# Point mutations in a minibinder against a bacterial nucleotidyltransferase domain

The surface covered by the binder ran from a target helix bearing both nonpolar and acidic side chains, across strands with exposed aspartates, to a neighbouring loop and helix. The target was a bacterial polymerase beta nucleotidyltransferase domain-containing protein, and the 70-residue minibinder lay against it with two helices. All structures and effects described here were predicted computationally, and binding was never measured.

Target sequence: MNTEFGLSDPVKKKLLSVLEKHPAIKRALIYGSRAKGNYREGSDIDMALFGENLETGELMTILNEIDDLLLPYTLDLSIYHHLKNDRLKEHIDRAGKVFYEKKTERV

Starting binder sequence: MSRKERIKRAILRIFSEAYDLVDSEYKENFADLYEQEPDEESRRIRRIFREILRIIERGADRLKRLVDAL

Predicted complex (target, then binder):
């Protein structure tokens, strides 16, 4: 069983299914306690989305789609290029771990 | 563009602006909560702001769903 980030495979697959529907998302990093491994049961999933064309309206759609999954977790979801706090961005860059990366076309 | 699409666009614009403003102020003023080891107070603050953002986001969704039902 894969418990990466403290998330079961079914939970990870559900989250990935939502992210994959949004082509503007190029990459998603998990940071915070779940990336560090010091999370508690029920800790938020801190996630940063990368994609130069990703905007707040699409973020809100993503949040609604994740909410419909009825997961026992709460997401703290941010668009990386909207963040203005340099310390938070540096933390994400330093401590963040890849959760999703959009596949490049290879045929 | 259809009348429904115009109304939904207006809803999206207003709620996106509200979401961005609240989120921006929160992230600027409470960024340290993401770097430090969580304690009960930091978890409470994060939970409150997430709920505020959730209300904004769910409000936009509910309003758009009502427009779709016309």
């Amino acid at each position: 069983m894969n418990t990466e980030f403290g998330l079961s495979d079914p939970v990870k697959k559900k989250l990935l299914s939502v992210l994959e529907k949004h082509p503007a998302i190029k990459r998603a990093l998990i940071y915070g306690s779940r990336a560090k491994g010091n999370y508690r049961e029920g800790s938020d999933i801190d996630m940063a989305l990368f994609g130069e064309n990703l905007e707040t309206g699409e973020l809100m759609t993503i949040l609604n789609e994740i909410d419909d999954l009825l997961l026992p977790y709460t997401l703290d979801l941010s668009i990386y290029h909207h963040l203005k706090n340099d310390r938070l961005k540096e933390h994400i860059d330093r401590a963040g771990k890849v959760f999703y990366e959009k596949k490049t076309e290879r045929v | 563009m259809s009348r429904k699409e115009r109304i939904k666009r207006a809803i999206l614009r207003i709620f996106s602006e509200a979401y961005d403003l609240v989120d921006s102020e929160y992230k600027e003023n409470f960024a340290d909560l993401y770097e430090q080891e969580p304690d009960e107070e930091s978890r409470r603050i994060r939970r409150i702001f997430r709920e505020i953002l959730r209300i904004i986001e769910r409000g936009a969704d509910r309003l758009k769903r009502l427009v779709d039902a016309l």

Each variant carried one binder mutation and was compared with the reference, meaning the best design up to that point.

## Y19→A

Y19→A, in helix 1, scored far below the starting design. The tyrosine had rested against T56, L59, M60 and L63 on the target helix, and with alanine the binder could no longer be placed reliably. A methyl group cannot cover the area of an aromatic ring, which suggested that filling this mostly nonpolar patch anchored the complex. Y19 was retained.

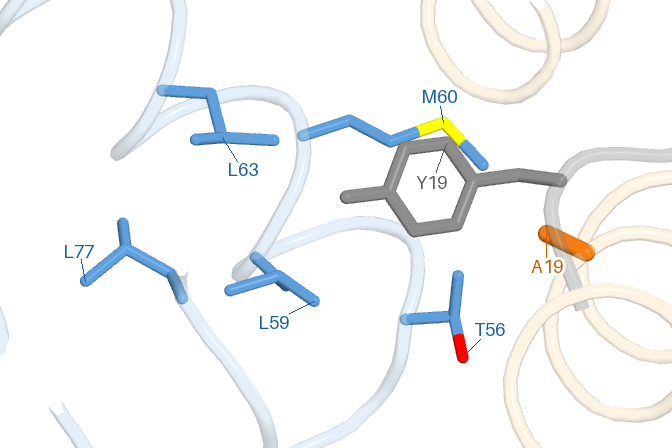
Y19→A, with the old side chain in gray, the new one in orange, and target residues T56, L59, M60, L63 and L77 in blue. Throughout, dashed lines are the polar contacts of just the one model drawn; the discussion ignores those that don't recur across predictions.

## E28→Y

Computed binding was essentially unchanged by E28→Y in helix 1. Glutamate had only grazed the target's loop residue N85, and tyrosine did the same. The larger ring found no additional surface to cover, and the mutation was not kept.

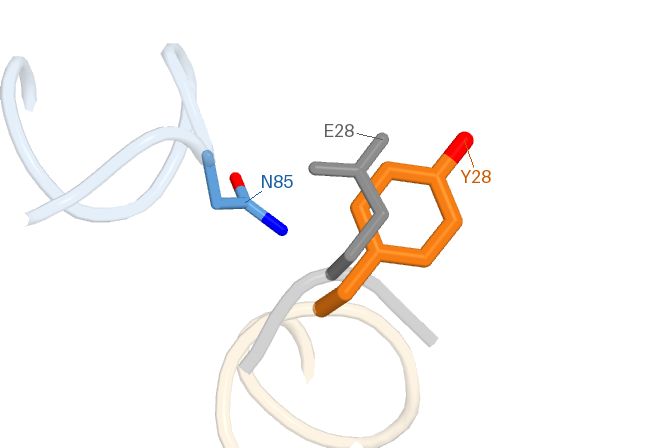
E28→Y beside target residue N85.

## R58→K

In helix 2, R58→K scored level with the reference. Lysine preserved the salt bridge that arginine had made with target D67 and added a hydrogen bond to target N64. Either positive side chain appeared to suit this acidic part of the target helix, and R58 remained.

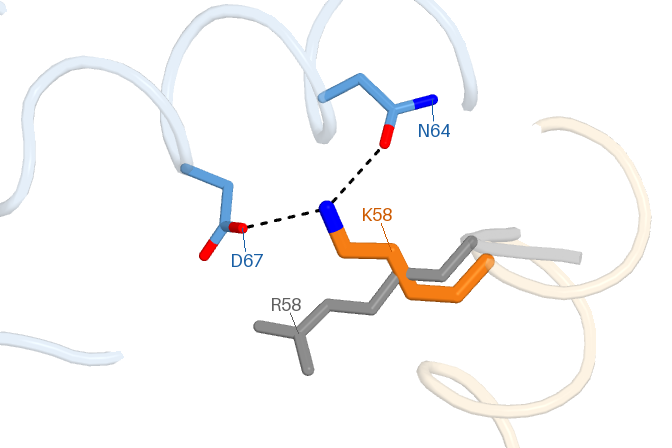
R58→K with target residues N64 and D67.

## E28→N

The modelled interface improved with E28→N. Asparagine itself only brushed target K84 and N85, much as glutamate had brushed N85, but hydrogen bonds appeared elsewhere. Binder Y26 bonded to target D76, and backbone hydrogen bonds linked binder K27 to target N85 and binder E57 to target N64.

Removal of the charge was unlikely to be the whole explanation, since the uncharged tyrosine had brought no gain. A smaller residue may have let the binder settle more closely against the target loop. This variant became the reference.

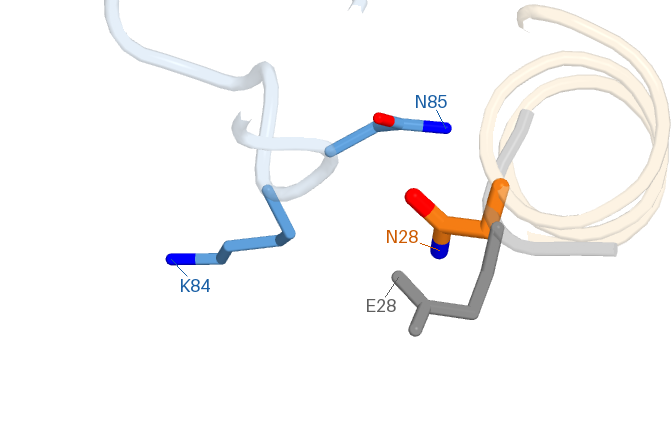
E28→N next to target residues K84 and N85.

## L12→S

The predicted effect of L12→S, in helix 1, was negative. Leucine had lain against target G57, whereas serine made no lasting contact, and the backbone hydrogen bond between binder K27 and target N85 was also lost. Glycine leaves a helix surface open for a bulky nonpolar neighbour to cover, and serine was probably too short and polar for that role. Leucine was kept.

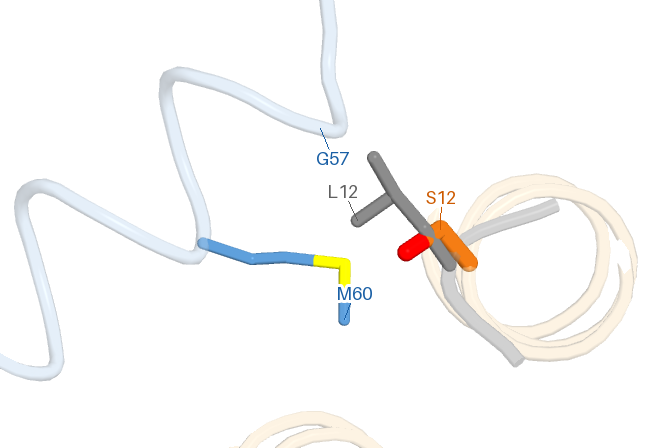
L12→S with target residues G57 and M60.

## D20→L

Computed binding went down sharply with D20→L in helix 1. Aspartate had sat against target T56 and formed a hydrogen bond with it, while leucine touched target H82 instead. The hydrogen bonds that had accompanied N28, from binder Y26, K27 and E57 to target D76, N85 and N64 respectively, all disappeared.

A leucine side chain cannot accept a hydrogen bond, and losses so far from the mutation suggested that the link to T56 helped to position the whole binder. The mutation was discarded.

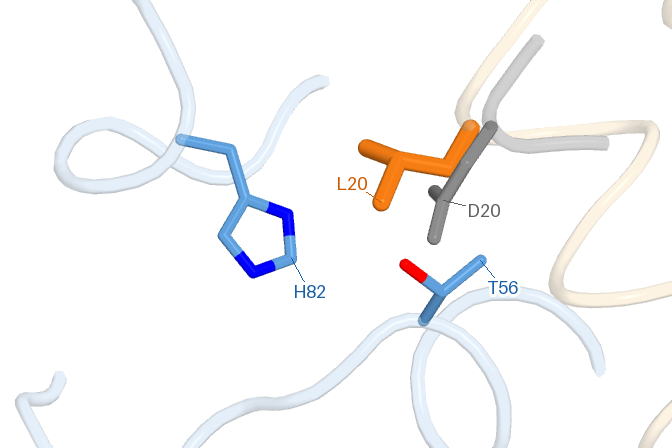
D20→L with target residues T56 and H82.

## Y34→H

Y34→H, late in helix 1, had a neutral predicted effect. Tyrosine had contacted target Y31, D46 and L88 and formed a hydrogen bond with target D76. Histidine stayed against Y31 and L88 but bonded to D46 instead. One polar ring seemed able to stand in for the other, and the reference was unchanged.

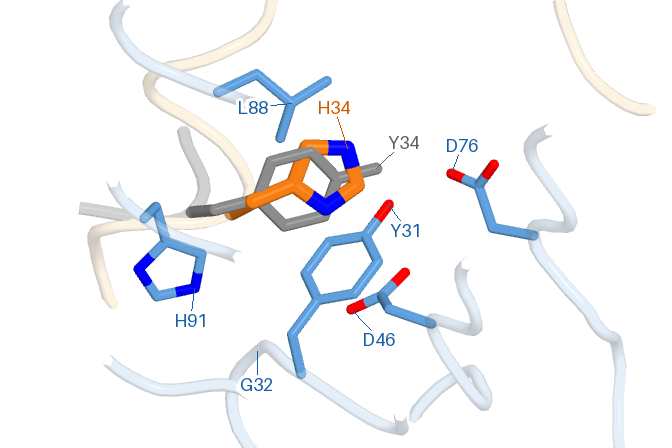
Y34→H among target residues Y31, G32, D46, D76, L88 and H91.

## E57→Y

E57→Y, in helix 2, scored far above the reference. Glutamate had lain against target M60 and L63, with side-chain and backbone hydrogen bonds to target N64. Tyrosine kept the nonpolar contacts and the backbone bond, spread over target N64 and D67, and directed its side-chain hydrogen bond to D67. Binder R58 also gained a salt bridge with target D68.

The mutation thus replaced a negative charge near the target's aspartates with a hydrogen-bond donor, and supplied a broad ring to lie along the helix. Both changes plausibly contributed. The design carrying N28 and Y57 became the reference.

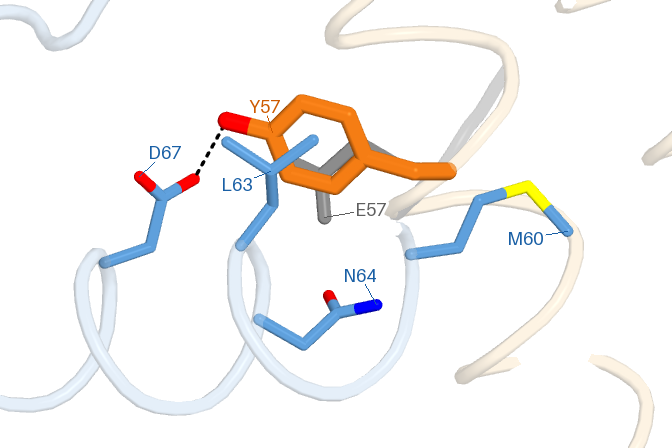
E57→Y against target residues M60, L63, N64 and D67.

## R43→K

The modelled interface neither improved nor deteriorated with R43→K in helix 2. Arginine had stood close to target R40, another positive residue, whereas lysine had no persistent contact with the target. Ending that proximity brought no benefit, so any repulsion was probably weak. R43 stayed in place.

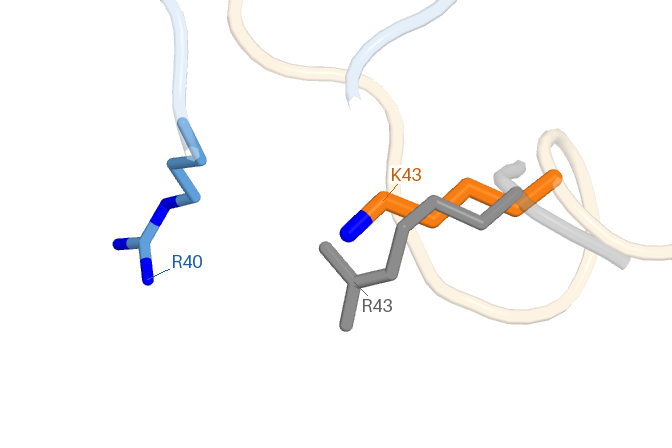
R43→K near target residue R40.

## E37→P

E37→P, in the loop between the binder's helices, scored about the same as the reference. Neither glutamate nor proline engaged the target consistently. The loop apparently accommodated the more restricted backbone of proline without profiting from it, and the mutation was not adopted.

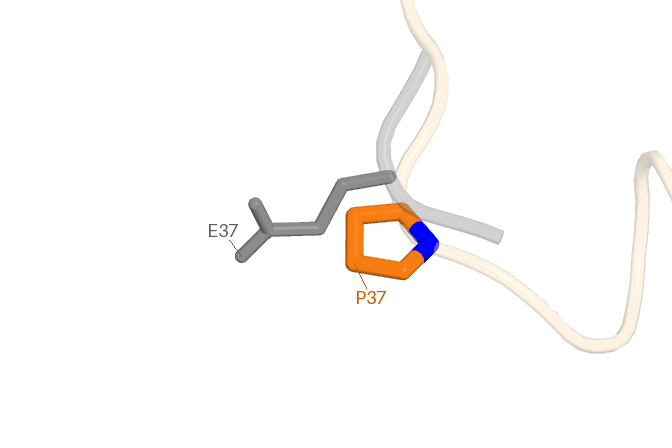
E37→P, with no target residue close enough to be drawn.

## N28→G

Computed binding held steady after N28→G. In the current reference, asparagine made a backbone hydrogen bond to target N85, and glycine preserved it. Binder Y26 also came to rest against target D76, and binder E35 formed a salt bridge with target R94, with no net gain.

That glycine matched asparagine argued against a specific role for the amide. Together with the results for glutamate and tyrosine, it pointed to small size as the useful property here. N28 was retained.

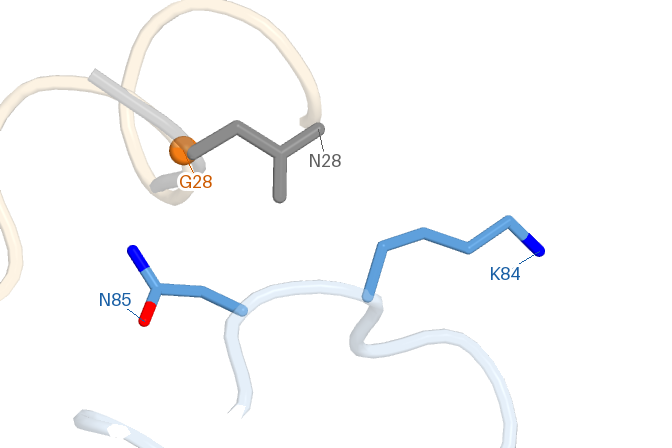
N28→G beside target residues K84 and N85.

## Y34→V

With Y34→V, the design scored on a par with the reference. Valine gave up tyrosine's contacts with target Y31, D46 and L88 and its hydrogen bond to target D76. It instead touched target H91 and made a backbone hydrogen bond to target K36. Either the new contacts compensated or the old ones had contributed little. The variant was set aside.

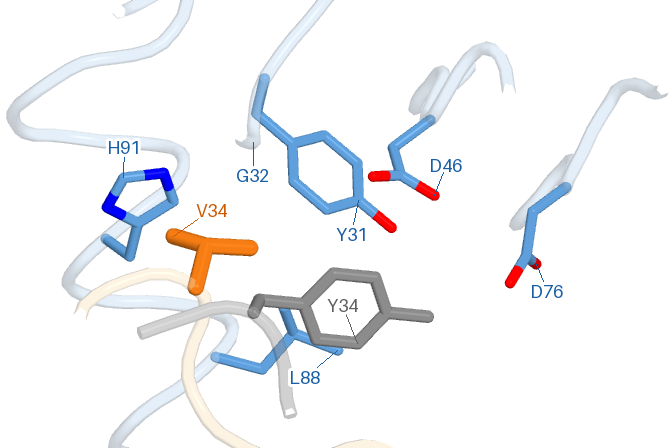
Y34→V with target residues Y31, G32, D46, D76, L88 and H91.

## D61→E

The predicted effect of D61→E, in helix 2, was negligible. Aspartate and glutamate both leaned on target N64, so the extra methylene group altered neither the charge nor the contact partner. D61 was kept.

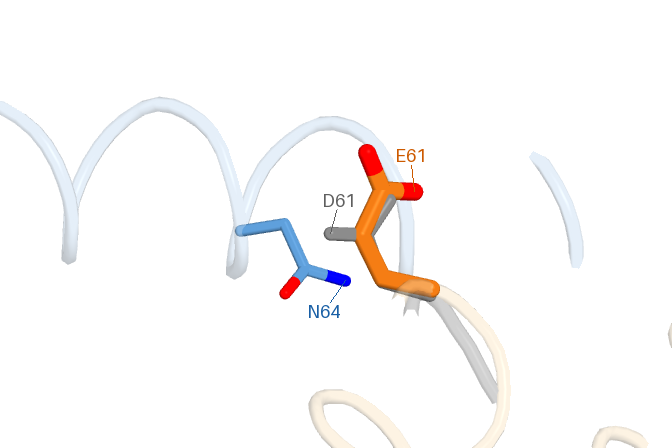
D61→E next to target residue N64.

## E35→P

At the end of helix 1, E35→P left computed binding about where it had been. Glutamate had made only glancing contact with target K36 and H91, and proline had no stable partner. Elsewhere, binder R46 moved against target D44. Proline usually disrupts a helix, but it may have cost little so near the loop. It was not carried forward.

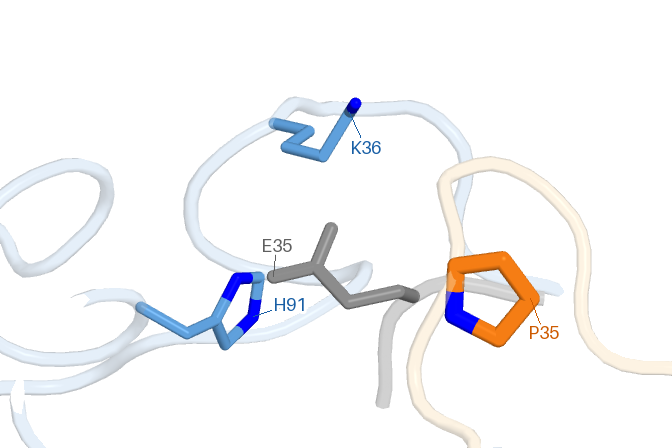
E35→P with target residues K36 and H91.

## Y34→P

Y34→P scored neither above nor below the reference. Proline retained tyrosine's contacts with target Y31 and L88 and lost those with D46 and D76, while adding contact with target H91 and a backbone hydrogen bond to target K36. Binder L33 came against target R87 as binder D32 lost its salt bridge to that residue, and binder R46 settled against target D44 and D76.

Histidine, valine and proline had each matched tyrosine, implying that this position needed neither an aromatic ring nor a side-chain hydrogen bond. The reference kept Y34.

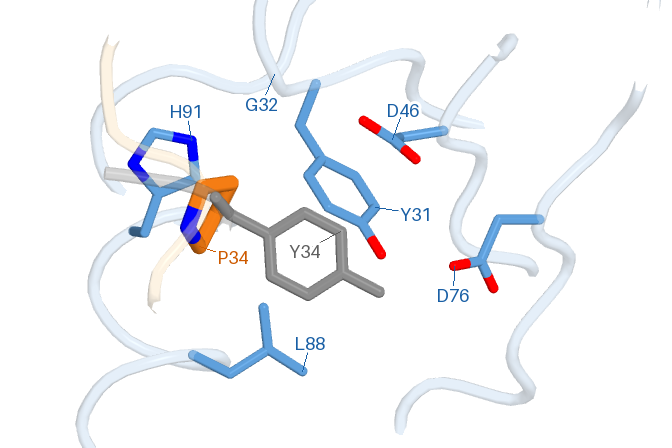
Y34→P among target residues Y31, G32, D46, D76, L88 and H91.

## Y57→R

The modelled interface was about equally favorable after Y57→R. Like tyrosine, arginine lay along target M60, L63 and N64 and kept the backbone hydrogen bond to N64. It added a side-chain bond to N64 and met target D67 through a salt bridge. Binder Y34 and R46 gained contact with target H91 and D44 respectively, while binder Y19 lost contact with L63 and binder D61 with N64.

Tyrosine and arginine could both cover the helix and offer a polar partner to D67, which may explain their shared advantage over glutamate. Y57 remained in the reference.

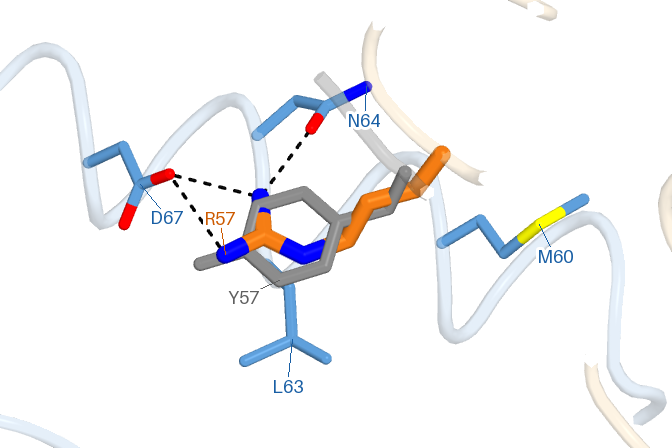
Y57→R against target residues M60, L63, N64 and D67.

## A31→D

No appreciable change in computed binding followed A31→D in helix 1. Alanine's nonpolar contact with target L88 gave way to a salt bridge with target R87. Binder Y26 gained contact with target D76, and binder N28 formed a hydrogen bond to the backbone of target N85. Binder Y34 reached target H91 but lost its hydrogen bond to D76. These exchanges appeared to cancel, and alanine was kept.

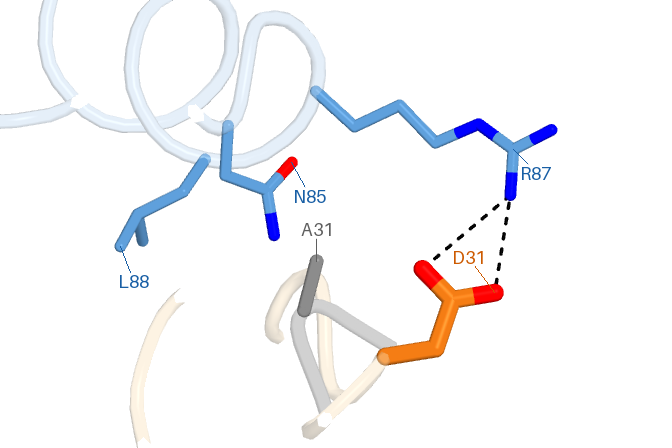
A31→D with target residues N85, R87 and L88.

## The design carrying E28→N and E57→Y

The best design overall combined E28→N with E57→Y. It scored far above the starting design, and its interface was predicted with confidence.

Final binder sequence: MSRKERIKRAILRIFSEAYDLVDSEYKNNFADLYEQEPDEESRRIRRIFREILRIIYRGADRLKRLVDAL

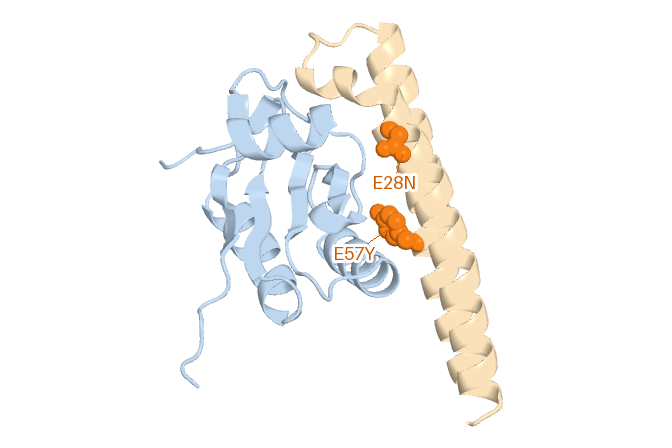
The final complex, with the target in pale blue, the binder in pale orange, and the side chains introduced by E28→N and E57→Y as orange spheres.

## What the predictions favored

The largest predicted effects arose opposite the target helix spanning T56 to D68. There the predictions favored bulky side chains at binder positions 12 and 19, with leucine over target G57 and tyrosine on the patch formed by T56, L59, M60 and L63. They also favored a hydrogen-bond partner for target T56 at position 20, supplied by aspartate. Position 57 did best with tyrosine or arginine, long side chains able to cover the helix and bond to target D67, and either arginine or lysine served at position 58. Beside the target's N85 loop, position 28 favored a small residue, asparagine or glycine.

Binder K27, R46 and R50 paired with the acidic cluster of target D44, D46 and D76, although no mutation tested their importance. Binder positions 31, 34, 35, 37, 43 and 61 tolerated the substitutions tried but gained nothing from them. The predictions argued against shrinking the side chains at positions 12 and 19, replacing the polar contact at 20 with a nonpolar one, using a long or bulky residue at 28, and leaving an acidic residue at 57 beside the target's own aspartates.